Scientist: The target is glutaredoxin 2 from Deinococcus: MTDSAAAPLPSTPLIPVFYTRASCKLCQQAEALLRAWEVPFQRVDIAGDEDLIARYGHHVPVLTLPLPGGERTLHRGPLTRSSLPALQLRLIRLRRELSSAPRQLH

The starting nanobody, numbered sequentially, is: QVQLVESGGGLVQPGGRLRLSCAASGFRFSIYAMQWYRQSPGTERELVAAIFPGTGAKDYGDSVKGRFTISRDNAKTTVYLEMNSLKPEDTATYYCSAAHWIREYWGRGTQVTVSS

This is the structural model for those sequences.
């Protein structure tokens, strides 16, 4: 996160969470796409966490967004190049519906 | 250093037209959604238009649909707002915004005044 160039203060700590596991080729491909598109994310390997395995083990890769009302699933399963612009569009529209006007930069 | 510099605002009569530009630098423009917002004194900032990367999908605020057109030029790293059939209620400061996931940058704004 950079403060130079008048970066906005985060209104909430809304960094997407990327759930993955080591033996998942589709997860590796999804992670590479996220990095190529410069998507910030927190990586969480589900191995060794019984609750995460029960919740996501058959759905990885999974991308979520932590919100004040709870964690929201943005995407489950394989990502393609076309997935990322579509998810970005949904996120931006969601933020408009859930909150006030974006912060000003000066 | 990220910069968003709006231009093209001014004073115009009702029914007139203006074209706003926002020159962007300091970030990978082609993967950012570009947006126009506006704010009048005593009101909250509202969306005017957005244009998304990839498909080029567009969003418009209800009060401007059919009158305003957003477009972008990735080679010039510039987003535009064509404003037609201007009304006094369009009077506001217009802000350019760039958004990519949680990242969001804002310009300083350009004034548009629609008055007879």
């Amino acid at each position: 996160m950079t403060d130079s160039a008048a970066a906005p203060l985060p209104s909430t700590p809304l960094i997407p969470v990327f759930y993955t596991r080591a033996s998942c080729k589709l997860c590796q491909q999804a992670e590479a796409l996220l990095r190529a598109w410069e998507v910030p994310f927190q990586r969480v390997d589900i191995a060794g966490d019984e609750d995460l395995i029960a919740r996501y083990g058959h759905h990885v890769p999974v991308l979520t967004l932590p919100l004040p009302g709870g964690e929201r699933t943005l995407h489950r399963g394989p990502l393609t190049r076309s997935s990322l612009p579509a998810l970005q569009l949904r996120l931006i529209r969601l933020r408009r519906e859930l909150s006030s006007a974006p912060r000003q930069l000066h | 250093q990220v910069q968003l510099v709006e231009s093209g605002g001014g004073l115009v009569q009702p029914g007139g037209r203006l074209r706003l530009s926002c020159a962007a630098s300091g970030f990978r423009f082609s993967i950012y959604a570009m947006q126009w917002y506006r704010q009048s004194p005593g009101t909250e900032r509202e969306l005017v238009a957005a244009i998304f990367p990839g498909t080029g999908a567009k969003d418009y605020g209800d009060s401007v649909k059919g009158r305003f057109t957003i477009s972008r030029d990735n080679a010039k790293t510039t987003v535009y707002l064509e404003m037609n059939s201007l009304k006094p209620e369009d009077t506001a400061t217009y802000y350019c915004s760039a958004a990519h996931w949680i990242r969001e940058y804002w310009g300083r704004g350009t004034q548009v005044t629609v008055s007879s």

All structures and binding effects here are computed, not measured.

What does threonine in place of the binder's Ile102 do?

Colleague: It is predicted to boost binding, so this variant becomes the parent. In CDR3, isoleucine rests against target Leu14, Ile15 and Pro40. Threonine hydrogen-bonds to the Leu14 backbone and packs against Leu14, Pro16, Leu91 and Arg95, with its own backbone bonding to Arg95. Its small polar side chain probably suits a spot where greasy groups border available backbone.

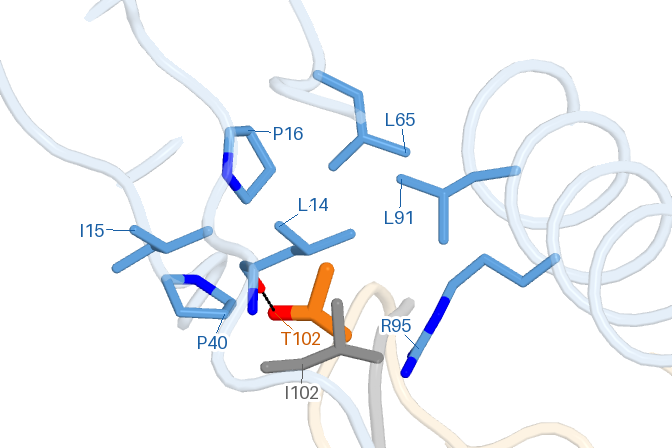
Thr102 (orange, new) replaces isoleucine (gray, old) near target Leu14, Pro16 and Arg95 (blue). The close-ups each come from a single predicted structure, whose polar contacts are dashed; the text follows the consensus of the predictions, so the two can differ.

Scientist: And glutamate in place of Thr102?

Colleague: That is predicted to diminish binding, so threonine stays. Glutamate lies against target Ile15 and Pro40, giving up threonine's hydrogen bonds. These nonpolar neighbors likely offer its charge little compensation.

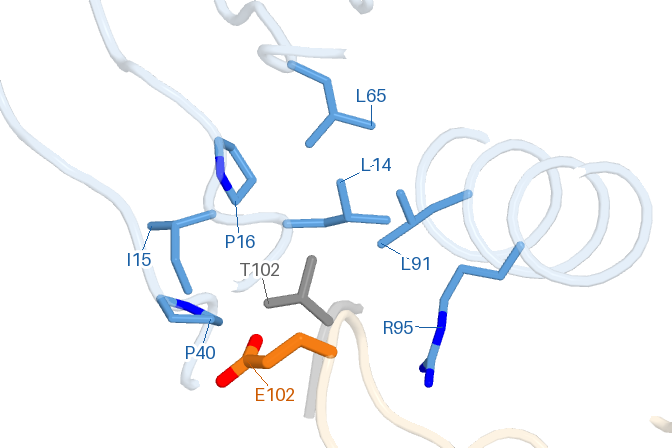
Glu102 replaces threonine near target Leu14, Ile15 and Pro40.

Scientist: What about asparagine in place of His100, with tyrosine in place of Thr102?

Colleague: The pair is predicted to impair binding and is dropped. In CDR3, histidine hydrogen-bonds to target Gln88 and the Trp37 backbone. As the nanobody shifts, asparagine bonds to Arg95 through its backbone instead, and tyrosine trades threonine's contacts for target Pro13 and Pro40. Either mutation could be responsible.

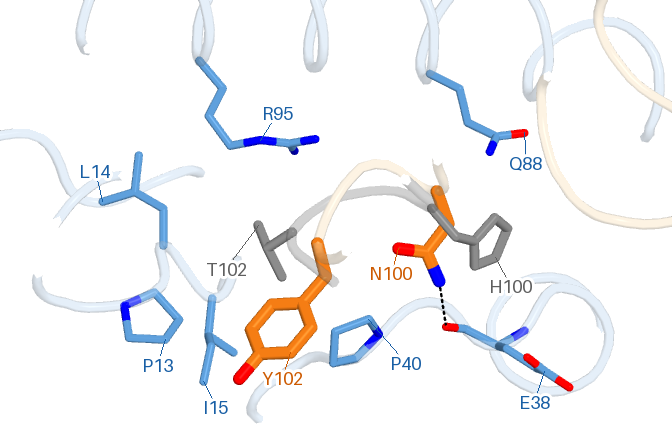
Asn100 and Tyr102 are shown with target Pro13, Pro40, Gln88 and Arg95.

Scientist: Suppose alanine goes in place of Tyr32, and threonine in place of His100?

Colleague: This is predicted to diminish binding sharply, so the parent stands. No reliable binding arrangement emerges. Tyr32, in CDR1, only grazes target Gln88, so losing histidine's hydrogen bonds is a plausible cause, though the tyrosine might also support the binder's loops.

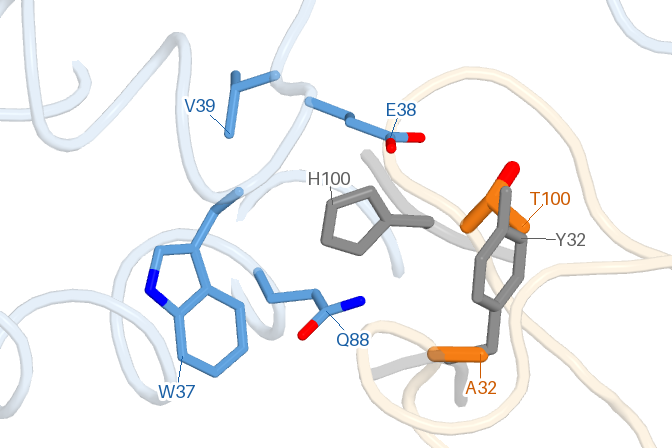
Ala32 and Thr100 are shown with target Trp37 and Gln88.

Scientist: How about serine in place of Ala99 and leucine in place of Trp101?

Colleague: These CDR3 mutations are predicted to impair binding severely and are discarded. The complex cannot be modeled with confidence. In the parent, alanine contacts target Ile92, while tryptophan nestles among target Val39, Pro40, Leu63, Leu84, Leu87, Gln88 and Leu91. Leucine may underfill that largely hydrophobic pocket, and serine may suit Ile92 poorly.

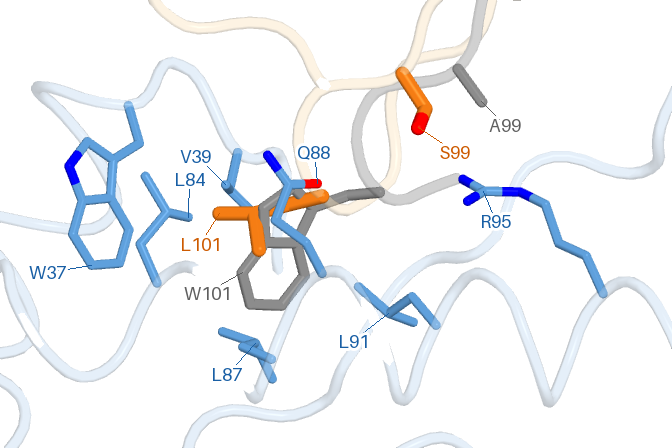
Ser99 and Leu101 are shown with target Val39, Leu87, Gln88 and Leu91.

Scientist: What comes of tyrosine in place of Lys58 and valine in place of Ala99?

Colleague: Together they are predicted to improve binding, giving a new parent. In CDR2, lysine has no lasting target contact, and tyrosine just brushes target Arg93. Valine keeps alanine's contact with Ile92 on the target helix, perhaps fitting more snugly with its extra carbons. The contacts change too little to assign credit.

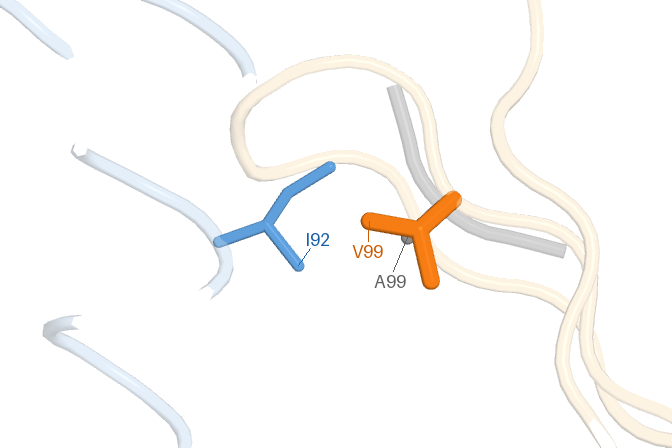
Val99 replaces alanine beside target Ile92.

Scientist: And tyrosine in place of Trp101?

Colleague: It is predicted to diminish binding greatly, so tryptophan stays. Tyrosine occupies the same pocket and hydrogen-bonds to the target's Leu84 backbone, but loses packing against Leu63 and Leu84. The nanobody shifts, and its His100 loses the bond to target Gln88. The cost may lie in how this ring and its neighbor fit together.

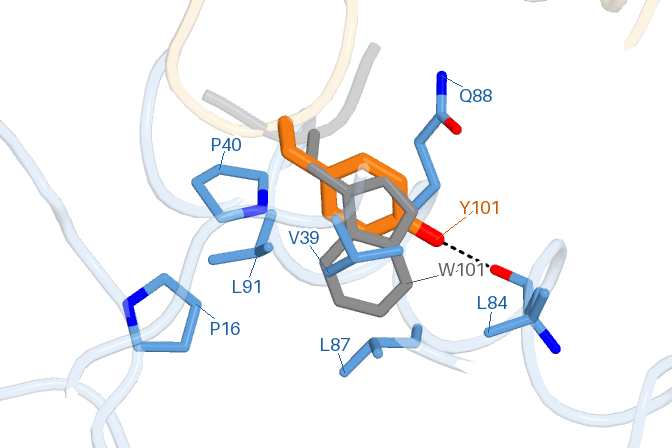
Tyr101 replaces tryptophan among target Val39, Pro40, Leu84, Leu87 and Leu91.

Scientist: What about valine in place of Ala57 and glycine in place of Thr102?

Colleague: The variant is predicted to impair binding heavily and is set aside. In CDR2, either residue at 57 only skims target Leu89. Threonine in this parent packs against target Leu14, Ile15, Leu91 and Arg95, whereas glycine hardly reaches the last two. Lost packing and a looser loop are plausible causes, though valine may contribute.

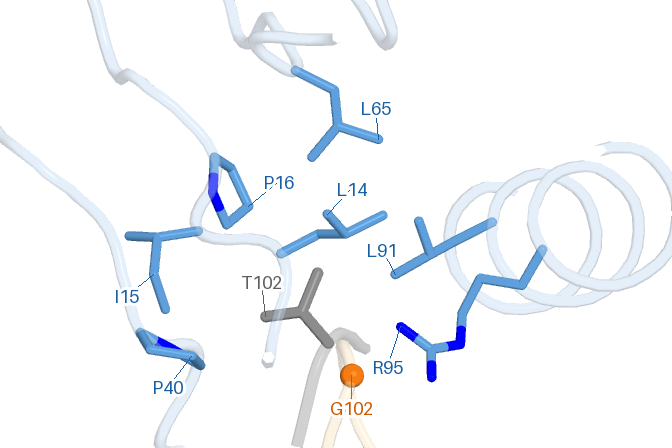
Gly102 replaces threonine near target Leu14, Ile15, Leu91 and Arg95.

Scientist: Then tyrosine in place of Ile31, with glutamine in place of Asp59?

Colleague: That combination is predicted to diminish binding drastically, leaving the parent unchanged. The nanobody finds no convincing placement. Ile31, in CDR1, normally sits against target Trp37 and Glu38, where tyrosine might crowd. Asp59, in CDR2, forms salt bridges with target Arg93 and Arg96, which neutral glutamine cannot reproduce.

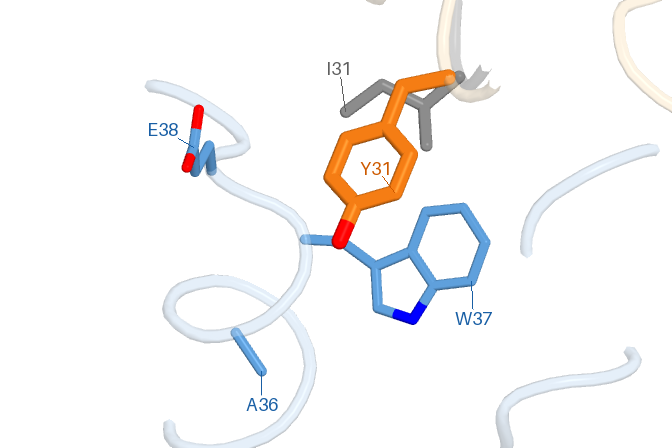
Tyr31 replaces isoleucine near target Ala36, Trp37 and Glu38.

Scientist: How do glycine in place of Asp59 and tyrosine in place of His100 fare?

Colleague: They are predicted to impair binding badly and are not kept. Again, no dependable complex emerges. Glycine removes the charge facing the target's arginines, and tyrosine replaces a histidine bonded to target Trp37, Glu38 and Gln88. Losing Asp59 is common to this variant and the previous one, which suggests its importance without isolating it.

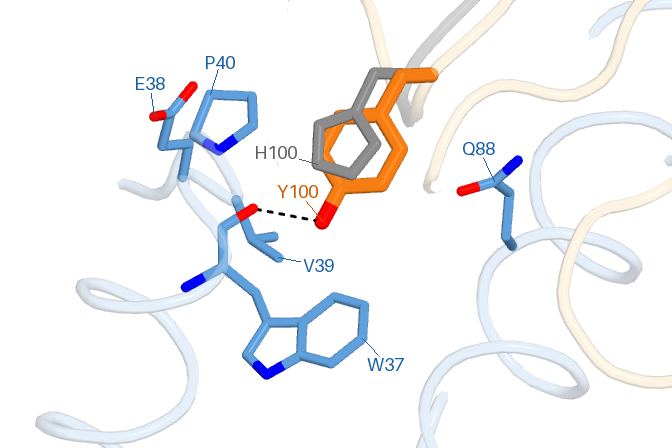
Tyr100 replaces histidine near target Trp37, Glu38 and Gln88.

Scientist: What if tyrosine goes in place of both His100 and Trp101?

Colleague: This pairing is predicted to boost binding and becomes the parent. Tyr100 keeps the hydrogen bond to the target's Trp37 backbone and packs against Gln88 instead of bonding to it. Tyr101 sits among target Val39, Pro40, Leu87, Gln88 and Leu91, bonding to the Leu84 backbone and, through its own backbone, to Gln88. Tyr101 alone is strongly unfavorable in the same parent, so Tyr100 reverses its predicted effect, perhaps by helping both rings settle around Gln88.

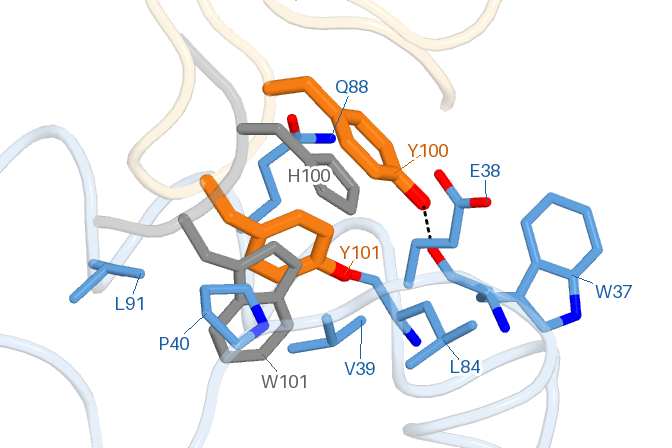
Tyr100 and Tyr101 are shown with target Trp37, Val39, Leu84, Gln88 and Leu91.

Scientist: And leucine in place of Tyr58, with arginine in place of Thr102?

Colleague: These are predicted to diminish binding steeply, so neither carries forward. The binding geometry is left uncertain. Tyr58 makes only glancing contact with target Arg93, while Thr102 now packs against target Pro40 and Arg95. A long, positive arginine could crowd that spot and repel Arg95, although leucine's share is unknown.

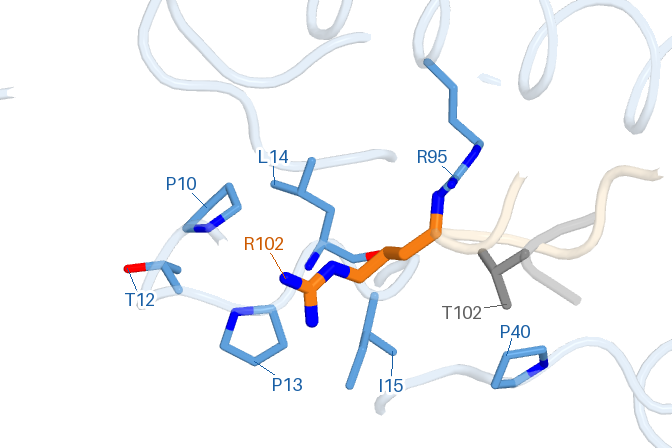
Arg102 replaces threonine near target Leu14, Pro40 and Arg95.

Scientist: What about threonine in place of Pro53 and methionine in place of Thr55?

Colleague: This CDR2 pair is predicted to impair binding substantially and is dropped. Proline lightly touches target Pro85 and Gln88, while its replacement makes no consistent contact. Methionine packs against Pro85, as Thr55 does. The nanobody shifts, and its Ile31 loses a backbone bond to Gln88. These modest changes explain little; proline may help shape the loop.

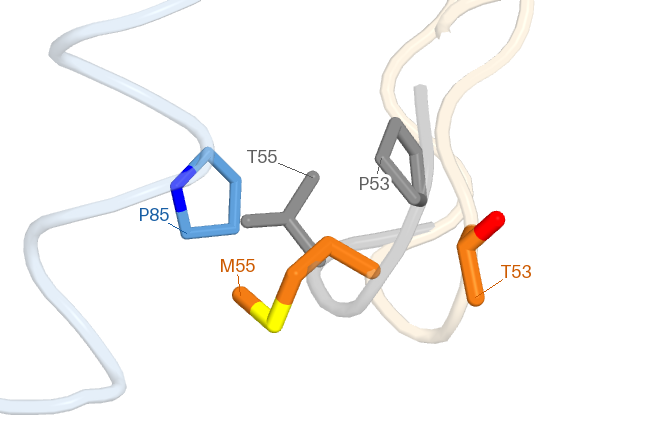
Thr53 and Met55 are shown near target Pro85, with the old binder overlaid on the new pose.

Scientist: How about glutamate in place of Tyr101 and glutamine in place of Arg103?

Colleague: The mutations are predicted to diminish binding profoundly, and the parent remains. No trustworthy arrangement results. Arg103, in CDR3, scarcely meets target Glu38, so the likelier problem is exchanging tyrosine's ring for a charge among the target's leucines and Val39.

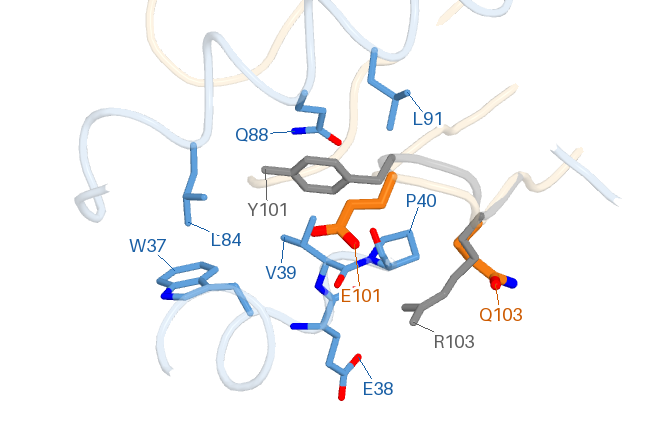
Glu101 and Gln103 are overlaid on the parent's pose near target Glu38, Val39 and Leu91.

Scientist: And arginine in place of Tyr101, again with glutamine in place of Arg103?

Colleague: This too is predicted to impair binding severely and is discarded, with no credible complex. Tyrosine's hydrophobic pocket seems to welcome neither charge, though the shared Gln103 could contribute both times.

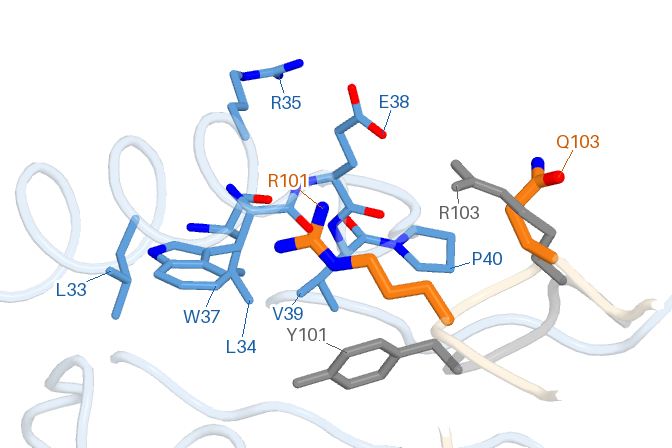
Arg101 and Gln103 are overlaid on the parent's pose near target Trp37, Glu38 and Val39.

Scientist: What happens with aspartate in place of Tyr100 and phenylalanine in place of Tyr101?

Colleague: They are predicted to diminish binding greatly, so both tyrosines stay. The nanobody shifts, and aspartate loses the bond to target Trp37, merely brushing Gln88 and Ile92. Phenylalanine keeps much of the pocket packing but lacks a hydroxyl for the target's Leu84 backbone. Both losses probably matter.

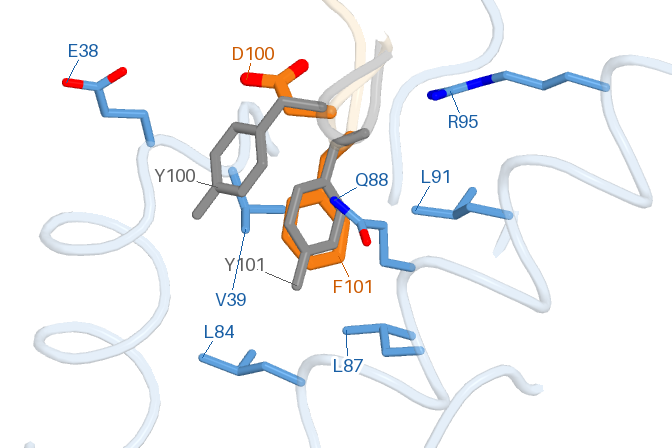
Asp100 and Phe101 are shown with target Val39, Leu84, Gln88 and Leu91.

Scientist: Which design comes out best, and what does this target want?

Colleague: The best carries Tyr58, Val99, Tyr100, Tyr101 and Thr102. It has a confidently modeled interface and is predicted to bind far better than the starting nanobody: QVQLVESGGGLVQPGGRLRLSCAASGFRFSIYAMQWYRQSPGTERELVAAIFPGTGAYDYGDSVKGRFTISRDNAKTTVYLEMNSLKPEDTATYYCSAVYYTREYWGRGTQVTVSS

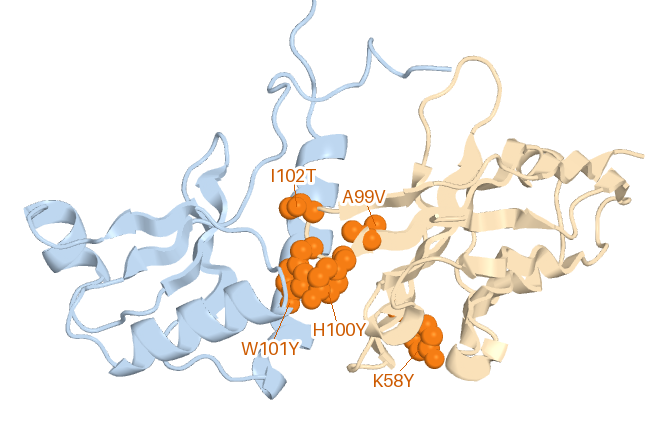
The final complex shows the target in pale blue, the binder in pale orange and the mutated side chains as orange spheres.

Colleague: The predictions favor an aromatic ring at binder position 101, in the pocket around target Val39, Leu87 and Leu91: tyrosine paired with Tyr100 or, less favorably, tryptophan with His100. Position 100 seems to need a ring that hydrogen-bonds to the target's Trp37 backbone. Small, polar threonine suits 102, and hydrophobic valine at 99, introduced alongside Tyr58, sits against target Ile92.

They also favor keeping the binder's acidic Asp59 opposite target Arg93 and Arg96. Binder Phe52 covers target Leu89 and Ile92, and framework Gln35 and Leu47 meet Arg96, though these three are never varied.

The predictions argue against Tyr101 beside His100, and against glutamate at 102. From paired mutations, they more tentatively discourage charges or leucine at 101, short polar residues at 100, glycine or bulky residues at 102, neutralizing Asp59, and replacing Pro53 and Thr55 together.